The starting design was a 69-residue minibinder, modelled lying along an exposed strand of a bacterial dehydrogenase. Every structure and outcome here came from computational prediction, and nothing was measured in an assay.

Target sequence: MTPYVVSKGGIGQLTNVMAISLAPQGIRVNAIGPGTILTEMSRKTSMADPATREKVLSRTPLGRAGEPEEIASVAVFLATDDSSYITGQTIFPDGGRLGLNYTVPVV

Starting binder: PYSHIIIVRYGGQPVALIVSSGDDDDDEVARAALAELRDRIDDVKVYEVPTRDVSAERLVRLIREAFGL

Predicted starting complex, target first:
């Protein structure tokens, strides 16, 4: 039986619990939490409206939405032996959004 | 509220889990990223799991079954 996650866990805590439980079997478990990503849907919704786009990008230090390929590159890294000593971690490819306590100019 | 992608690696076989938020925009991001992953790595198994079904016990069981353990 795997340990039960007791706290108000997000996916990060769940990922850590699963990784600990499965590590003896040589299984690694990691997670990805993407930020704002330019997809066909977001191009038609949040990124199409200038006010919404400005609000989203003002919270993104890199000043742009990411691309699905930029998330996939992280997924490949976690899915291969390049990350062989990484387990129980969550990576946030979000252009710096998660660490920001203020807005930045949108150009 | 948002989708996450869980990447599991055992030997040469990866599995990806999408923890679905039910929000089409967020879920589309995860699906698009995993479509790119499938173009780069053969035999990636992808499962979509609604947030309401998420528990460590269920996901560990799913992972073990995916690897035949």
């Amino acid at each position: 039986m795997t340990p039960y996650v007791v706290s108000k866990g997000g996916i990060g805590q769940l990922t850590n619990v699963m990784a600990i439980s499965l590590a003896p079997q040589g299984i690694r478990v990691n997670a990805i939490g993407p930020g704002t990503i330019l997809t066909e849907m977001s191009r038609k919704t949040s990124m199409a409206d200038p006010a919404t786009r400005e609000k989203v990008l003002s919270r993104t230090p890199l000043g742009r939405a990411g691309e699905p390929e930029e998330i996939a590159s992280v997924a490949v890294f976690l899915a291969t032996d390049d990350s062989s000593y990484i387990t129980g971690q969550t990576i946030f490819p979000d252009g710096g959004r998660l660490g920001l306590n203020y807005t930045v100019p949108v150009v | 509220p948002y989708s996450h992608i869980i990447i599991v690696r055992y030997g040469g076989q990866p599995v990806a889990l999408i923890v679905s938020s039910g929000d089409d925009d967020d879920d589309e991001v995860a699906r698009a990223a995993l479509a790119e992953l499938r173009d780069r790595i053969d035999d990636v198994k992808v499962y979509e799991v609604p947030t309401r079904d998420v528990s460590a016990e269920r996901l560990v069981r799913l992972i073990r079954e995916a690897f035949g353990l």

The binder's first strand paired with the target's strand, with backbone hydrogen bonds from I5, I7 and R9 to the target's I32, N30 and R28, respectively. The binder's first helix covered the target's P68 to V76, and its second helix rested on the target's L14, V17, M18 and L22. Each mutant was built on the best design so far, called the baseline.

## Mutant 1: I6F and V60N

The binder's I6, in the first strand, only grazed the target's M18 and V29 to A31, while V60, in the second helix, leaned on the target's M18 and L22. In the double mutant, the predicted interaction was preserved, and the baseline stayed.

F6 reached the target's I11, L14, T15, M18 and A31, and N60 added a hydrogen bond to the target's S21. Burying an amide has a cost, which may have offset the extra packing.

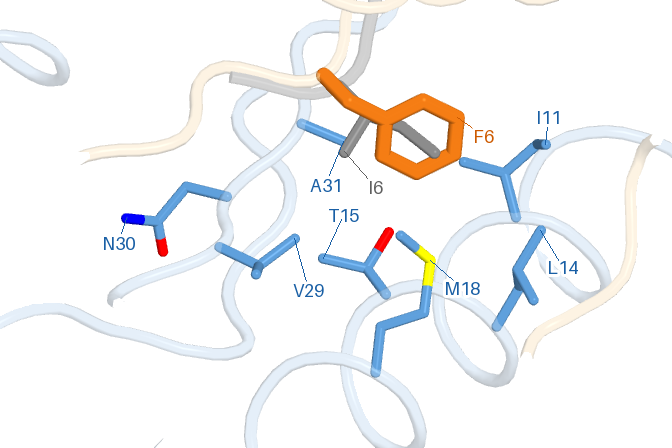
I6F, with the old side chain in gray, the new one in orange and target residues including I11, L14, M18 and A31 in blue. In every panel, a dashed line is a polar contact in that particular model; the text counts only contacts that most of the models share.

## Mutant 2: V60L

This time the binder's V60, against the target's M18 and L22, changed alone. With V60L in place, the binder appeared to match the baseline in predicted binding and was not kept.

Leucine also reached the target's S21, but the binder's V54 lost the target's L14. Position 60 seems tolerant, with little reward for extra bulk.

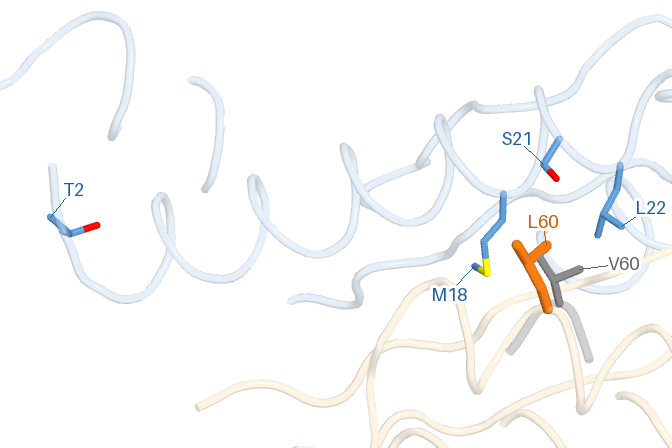
V60L beside the target's M18, S21 and L22.

## Mutant 3: I5E and I41L

The binder's I5 bonded through its backbone to the target's I32, and I41, in a loop, touched the target's V76. The computed verdict on I5E with I41L was a loss.

The backbone bond survived, and L41 moved to the target's T80. Glutamate favors strands less than isoleucine and brings charge to a greasy area, though either substitution could be responsible.

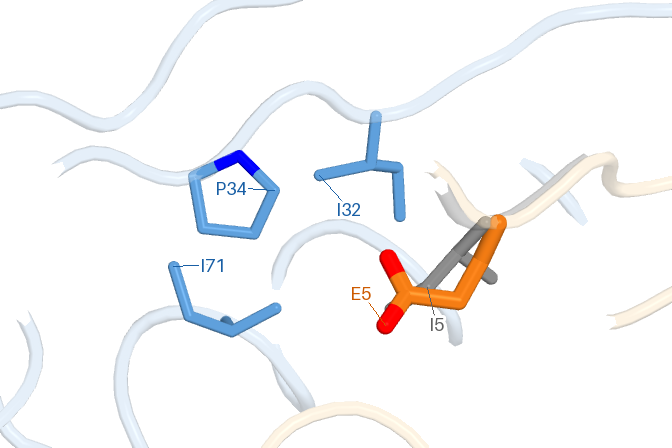
I5E near the target's I32, P34 and I71.

## Mutant 4: I41Y and L69N

The binder's I41 sat on the target's V76, and its terminal L69 brushed the target's Q25 and I27. Together, I41Y and L69N weakened predicted binding.

Y41 met the target's T80 and hydrogen-bonded to the backbone of A79. The binder's R40 and R64, however, lost their hydrogen bonds to the target's S73 and Q25. A polar residue 69 may have loosened the second helix, but the two effects cannot be separated.

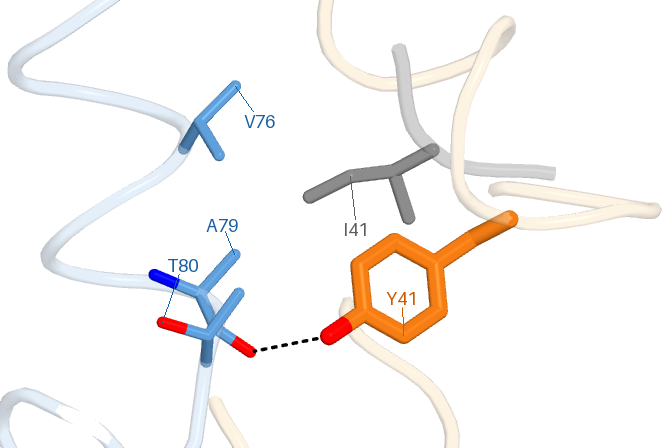
I41Y with the target's V76, A79 and T80.

## Mutant 5: E36A and Y47F

The binder's E36, in the first helix, lay against the target's E69 and A72, while Y47, in the third strand, had no lasting target contact. Against the baseline, this pair likely lost on predicted binding.

A36 scarcely reached the target's A72, and F47 stayed clear of the interface. Lost packing from glutamate's longer side chain is a plausible cause, although Y47F could have affected the fold.

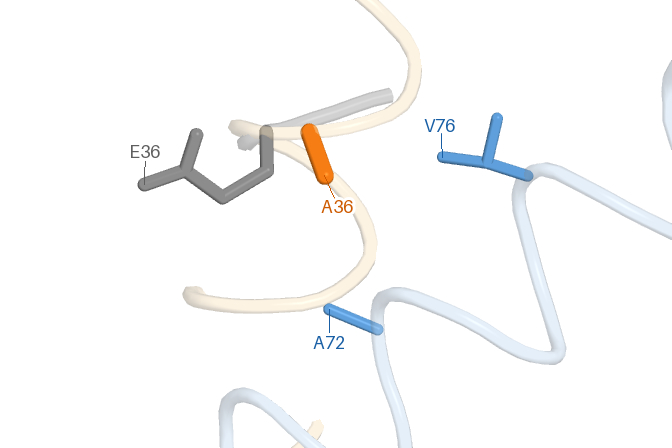
E36A near the target's A72 and V76, with the old binder laid onto the new pose.

## Mutant 6: Q13R

The binder's Q13, in the second strand, made no consistent contact with the target. In the Q13R variant, the modelled interaction held about level, so the baseline stood.

Arginine found no partner either, which probably explains why the added charge mattered little.

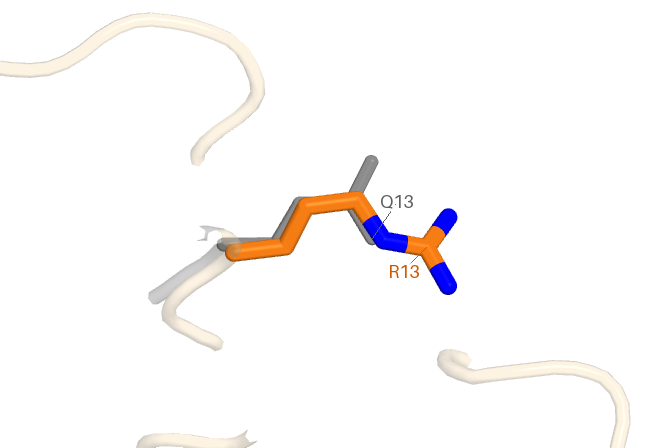
Q13R, with no target residue close enough to draw.

## Mutant 7: E57R and I63N

In the binder's second helix, E57 was out of contact and I63 pressed on the target's L22. With E57R and I63N in place, the binder was predicted to underperform the baseline.

R57 remained unengaged, and N63 only skimmed the target's M18 and L22. The binder's V60 also lost L22. The likelier culprit is the asparagine, a poor helix former and a poor partner for a hydrophobic patch.

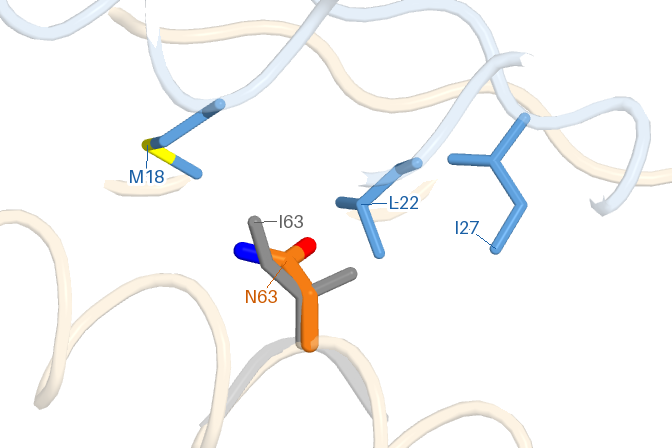
I63N beside the target's M18, L22 and I27.

## Mutant 8: I5V and A33S

The binder's I5 paired with the target's I32, and A33, in the first helix, touched the target's I71. The prediction for I5V with A33S came back as a loss.

Both contacts persisted, so they do not explain the result. Each substitution reduced hydrophobic character, which may matter here.

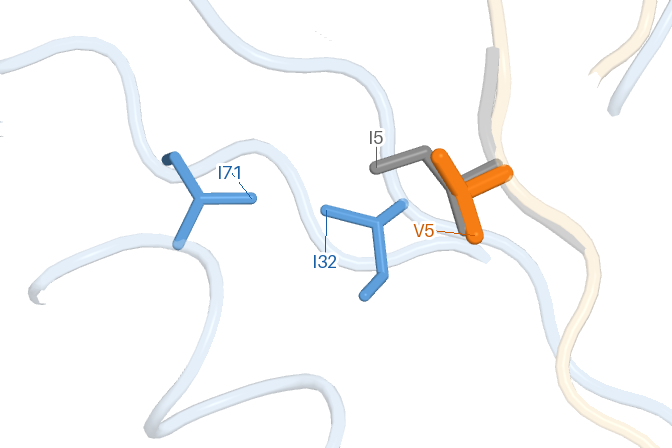
I5V near the target's I32 and I71.

## Mutant 9: D25W

The binder's D25, in the loop before the first helix, touched the target's M41. D25W weakened binding in the model.

Tryptophan settled on the target's P34 and I71, and the binder adopted a different pose. The large ring probably could not be accommodated in the original arrangement.

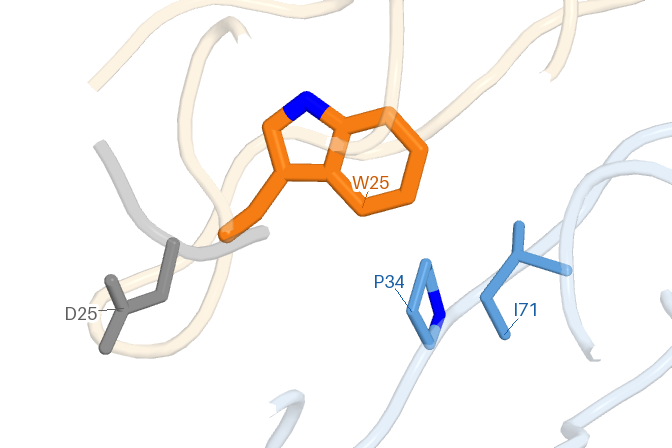
D25W with the target's P34 and I71, with the old binder laid onto the new pose.

## Mutant 10: E57Y

The binder's E57, in the second helix, had no stable hold on the target. Against the baseline, E57Y likely tied on predicted binding, and it was not adopted.

Tyrosine made no lasting contact either. Position 57 seems peripheral, which adds to the suspicion on I63N in mutant 7.

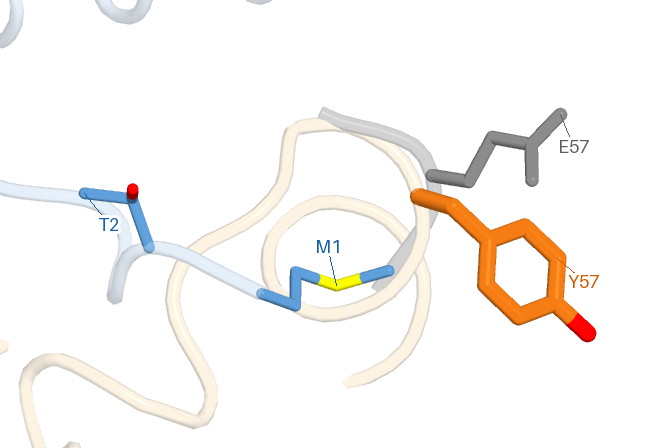
E57Y with the target's M1 and T2.

## Mutant 11: I5K and A32G

The binder's I5 held its backbone bond to the target's I32, and A32, in the first helix, rested on the target's P68. In this variant, the predicted interaction was weakened.

K5 kept the bond, but G32 lost contact, and glycine tends to destabilize helices. New contacts from the binder's Y2 to the target's P34, F92 and D94 evidently did not compensate. All three replacements of I5 had now lost, though each came with a second substitution.

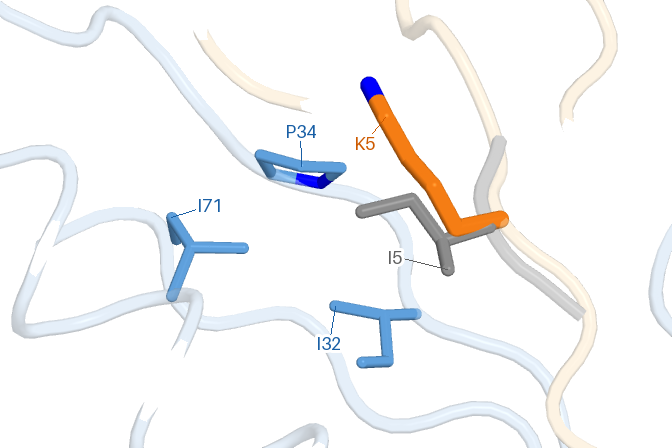
I5K near the target's I32, P34 and I71.

## Mutant 12: I6G and R9M

The binder's I6 made only glancing contacts. R9 paired with the backbone of the target's R28, close to its like charge, touched A79 and T80, and formed a salt bridge with D81. With I6G and R9M in place, the binder appeared to match the baseline in the prediction and was set aside.

Neither new residue kept a steady contact, the pose shifted, and the binder's I5 lost its backbone bond. The binder's Y10, P14 and V15 picked up the target's T80, I27 and A79, perhaps making up the difference.

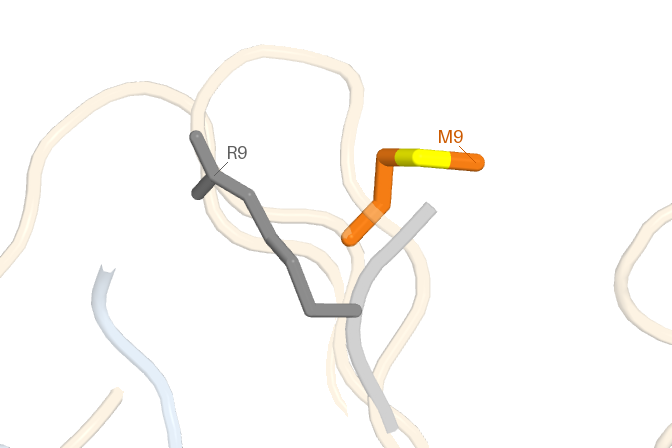
R9M, with the old binder laid onto the new pose and no target residue close enough to draw.

## Mutant 13: I41F

The binder's loop residue I41, on the target's V76, now changed alone. The computed verdict on I41F was a gain, and it became the baseline.

F41 covered the target's A79 and T80, and the binder's E28 gained a hydrogen bond to the backbone of the target's E40. A flat, nonpolar ring probably suits the end of this target helix. Leucine and tyrosine had also reached T80 in losing mutants, so either their partner substitutions hurt or reaching T80 was not enough.

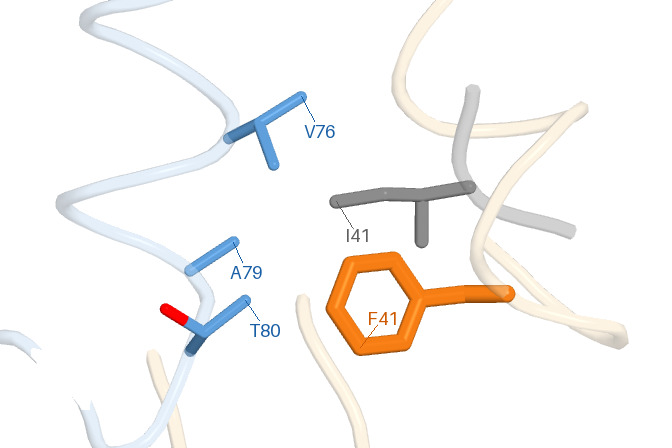
I41F with the target's V76, A79 and T80.

## Mutant 14: E36I and F41H

In this baseline, the binder's E36 touched the target's A72 and V76, and F41 lay on the target's A79 and T80. E36I with F41H weakened predicted binding, so F41 stayed.

I36 met the target's P68, E69 and A72, while H41 fell back to V76. The smaller, more polar ring may have given up what phenylalanine gained, though E36I could share the blame.

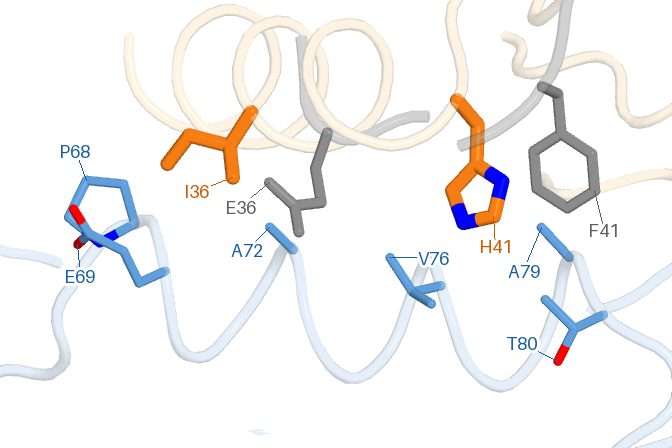
E36I and F41H along the target's P68, E69, A72, V76, A79 and T80.

## Mutant 15: Y2H and A32T

The binder's Y2, near its N-terminus, now touched the target's T36, I37 and T39 and hydrogen-bonded to the backbone of I37. The binder's A32 sat on the target's P68. Against the baseline, Y2H with A32T likely won on predicted binding, and both were carried forward.

H2 kept the hydrogen bond and nestled against the target's P34 and I37. T32 spanned the target's P68 and E69, and the binder's E28 also reached P68. A fuller side chain at 32 would fit the loss seen with glycine, but neither substitution was tested alone.

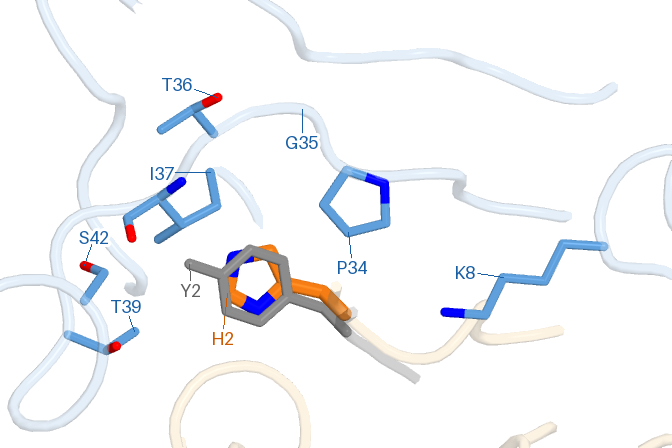
Y2H by the target's P34, T36, I37 and T39.

## Mutant 16: L59A

The binder's L59, in the second helix, lay across the target's L14 and M18. In the L59A variant, the modelled interaction was weakened.

Alanine reached only M18, the pose shifted, and the binder's H2 and H4 lost packing contacts. Leucine probably anchored the helix by filling hydrophobic space that a methyl group could not.

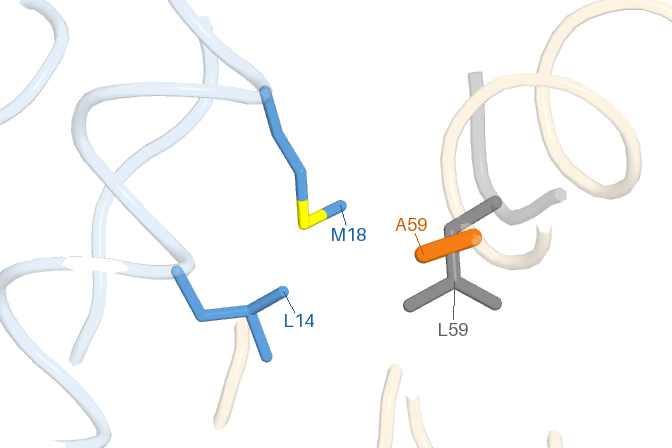
L59A beside the target's L14 and M18.

## Mutant 17: H4D and R9E

In the binder's first strand, H4 touched the target's I11 and G33, and R9 sat between the target's like-charged R28 and its salt-bridge partner D81. With H4D and R9E in place, the binder was predicted to outbind the baseline, and both were kept.

D4 formed a salt bridge with the target's K8 while still touching I11. E9 kept the backbone bond to the target's R28 and added a salt bridge to it, at the price of sitting near the like-charged D81. Matching the two basic residues is the likely benefit, though each substitution's share is unknown.

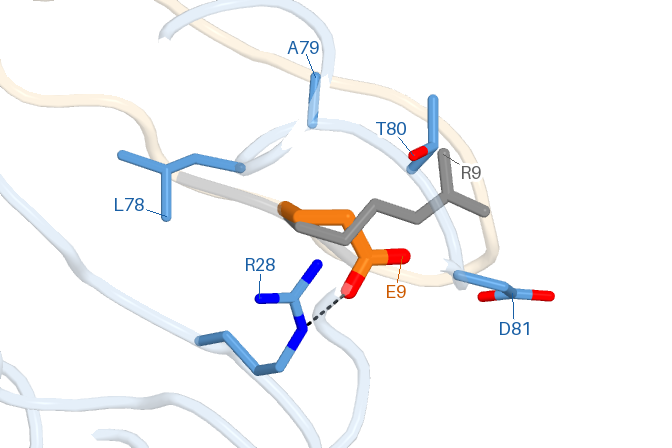
R9E among the target's R28, A79, T80 and D81.

## What the target wants

The best design was mutant 17, carrying Y2H, H4D, R9E, A32T and I41F. Its predicted binding was far better than the starting design's, and its interface was modelled with confidence.

Final binder: PHSDIIIVEYGGQPVALIVSSGDDDDDEVARTALAELRDRFDDVKVYEVPTRDVSAERLVRLIREAFGL

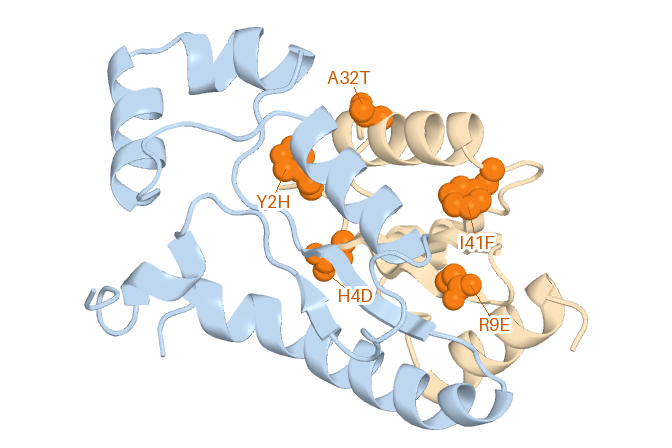
The final complex, with the target in pale blue, the binder in pale orange and the side chains that differ from the start as orange spheres.

The predictions favor a binder that pairs its backbone at positions 5, 7 and 9 with the target's strand, keeping isoleucine at 5 and 7. As a pair, acidic residues at 4 and 9 suit the target's K8 and R28. On one flank, the models favor hydrophobic L59 and I63 over the target's L14, M18 and L22. On the other, they favor phenylalanine at 41 over the target's A79 and T80, with glutamate retained at 36. Threonine at 32, on the target's P68, did well alongside histidine at 2, by the target's P34 and I37.

Positions 13, 57 and 60 look tolerant but offered no predicted gain. The clearest things to avoid are trimming L59 to alanine and placing tryptophan at 25. Paired substitutions also argue, less firmly, against a polar residue at 63, glycine at 32, histidine at 41 and replacing I5 or E36.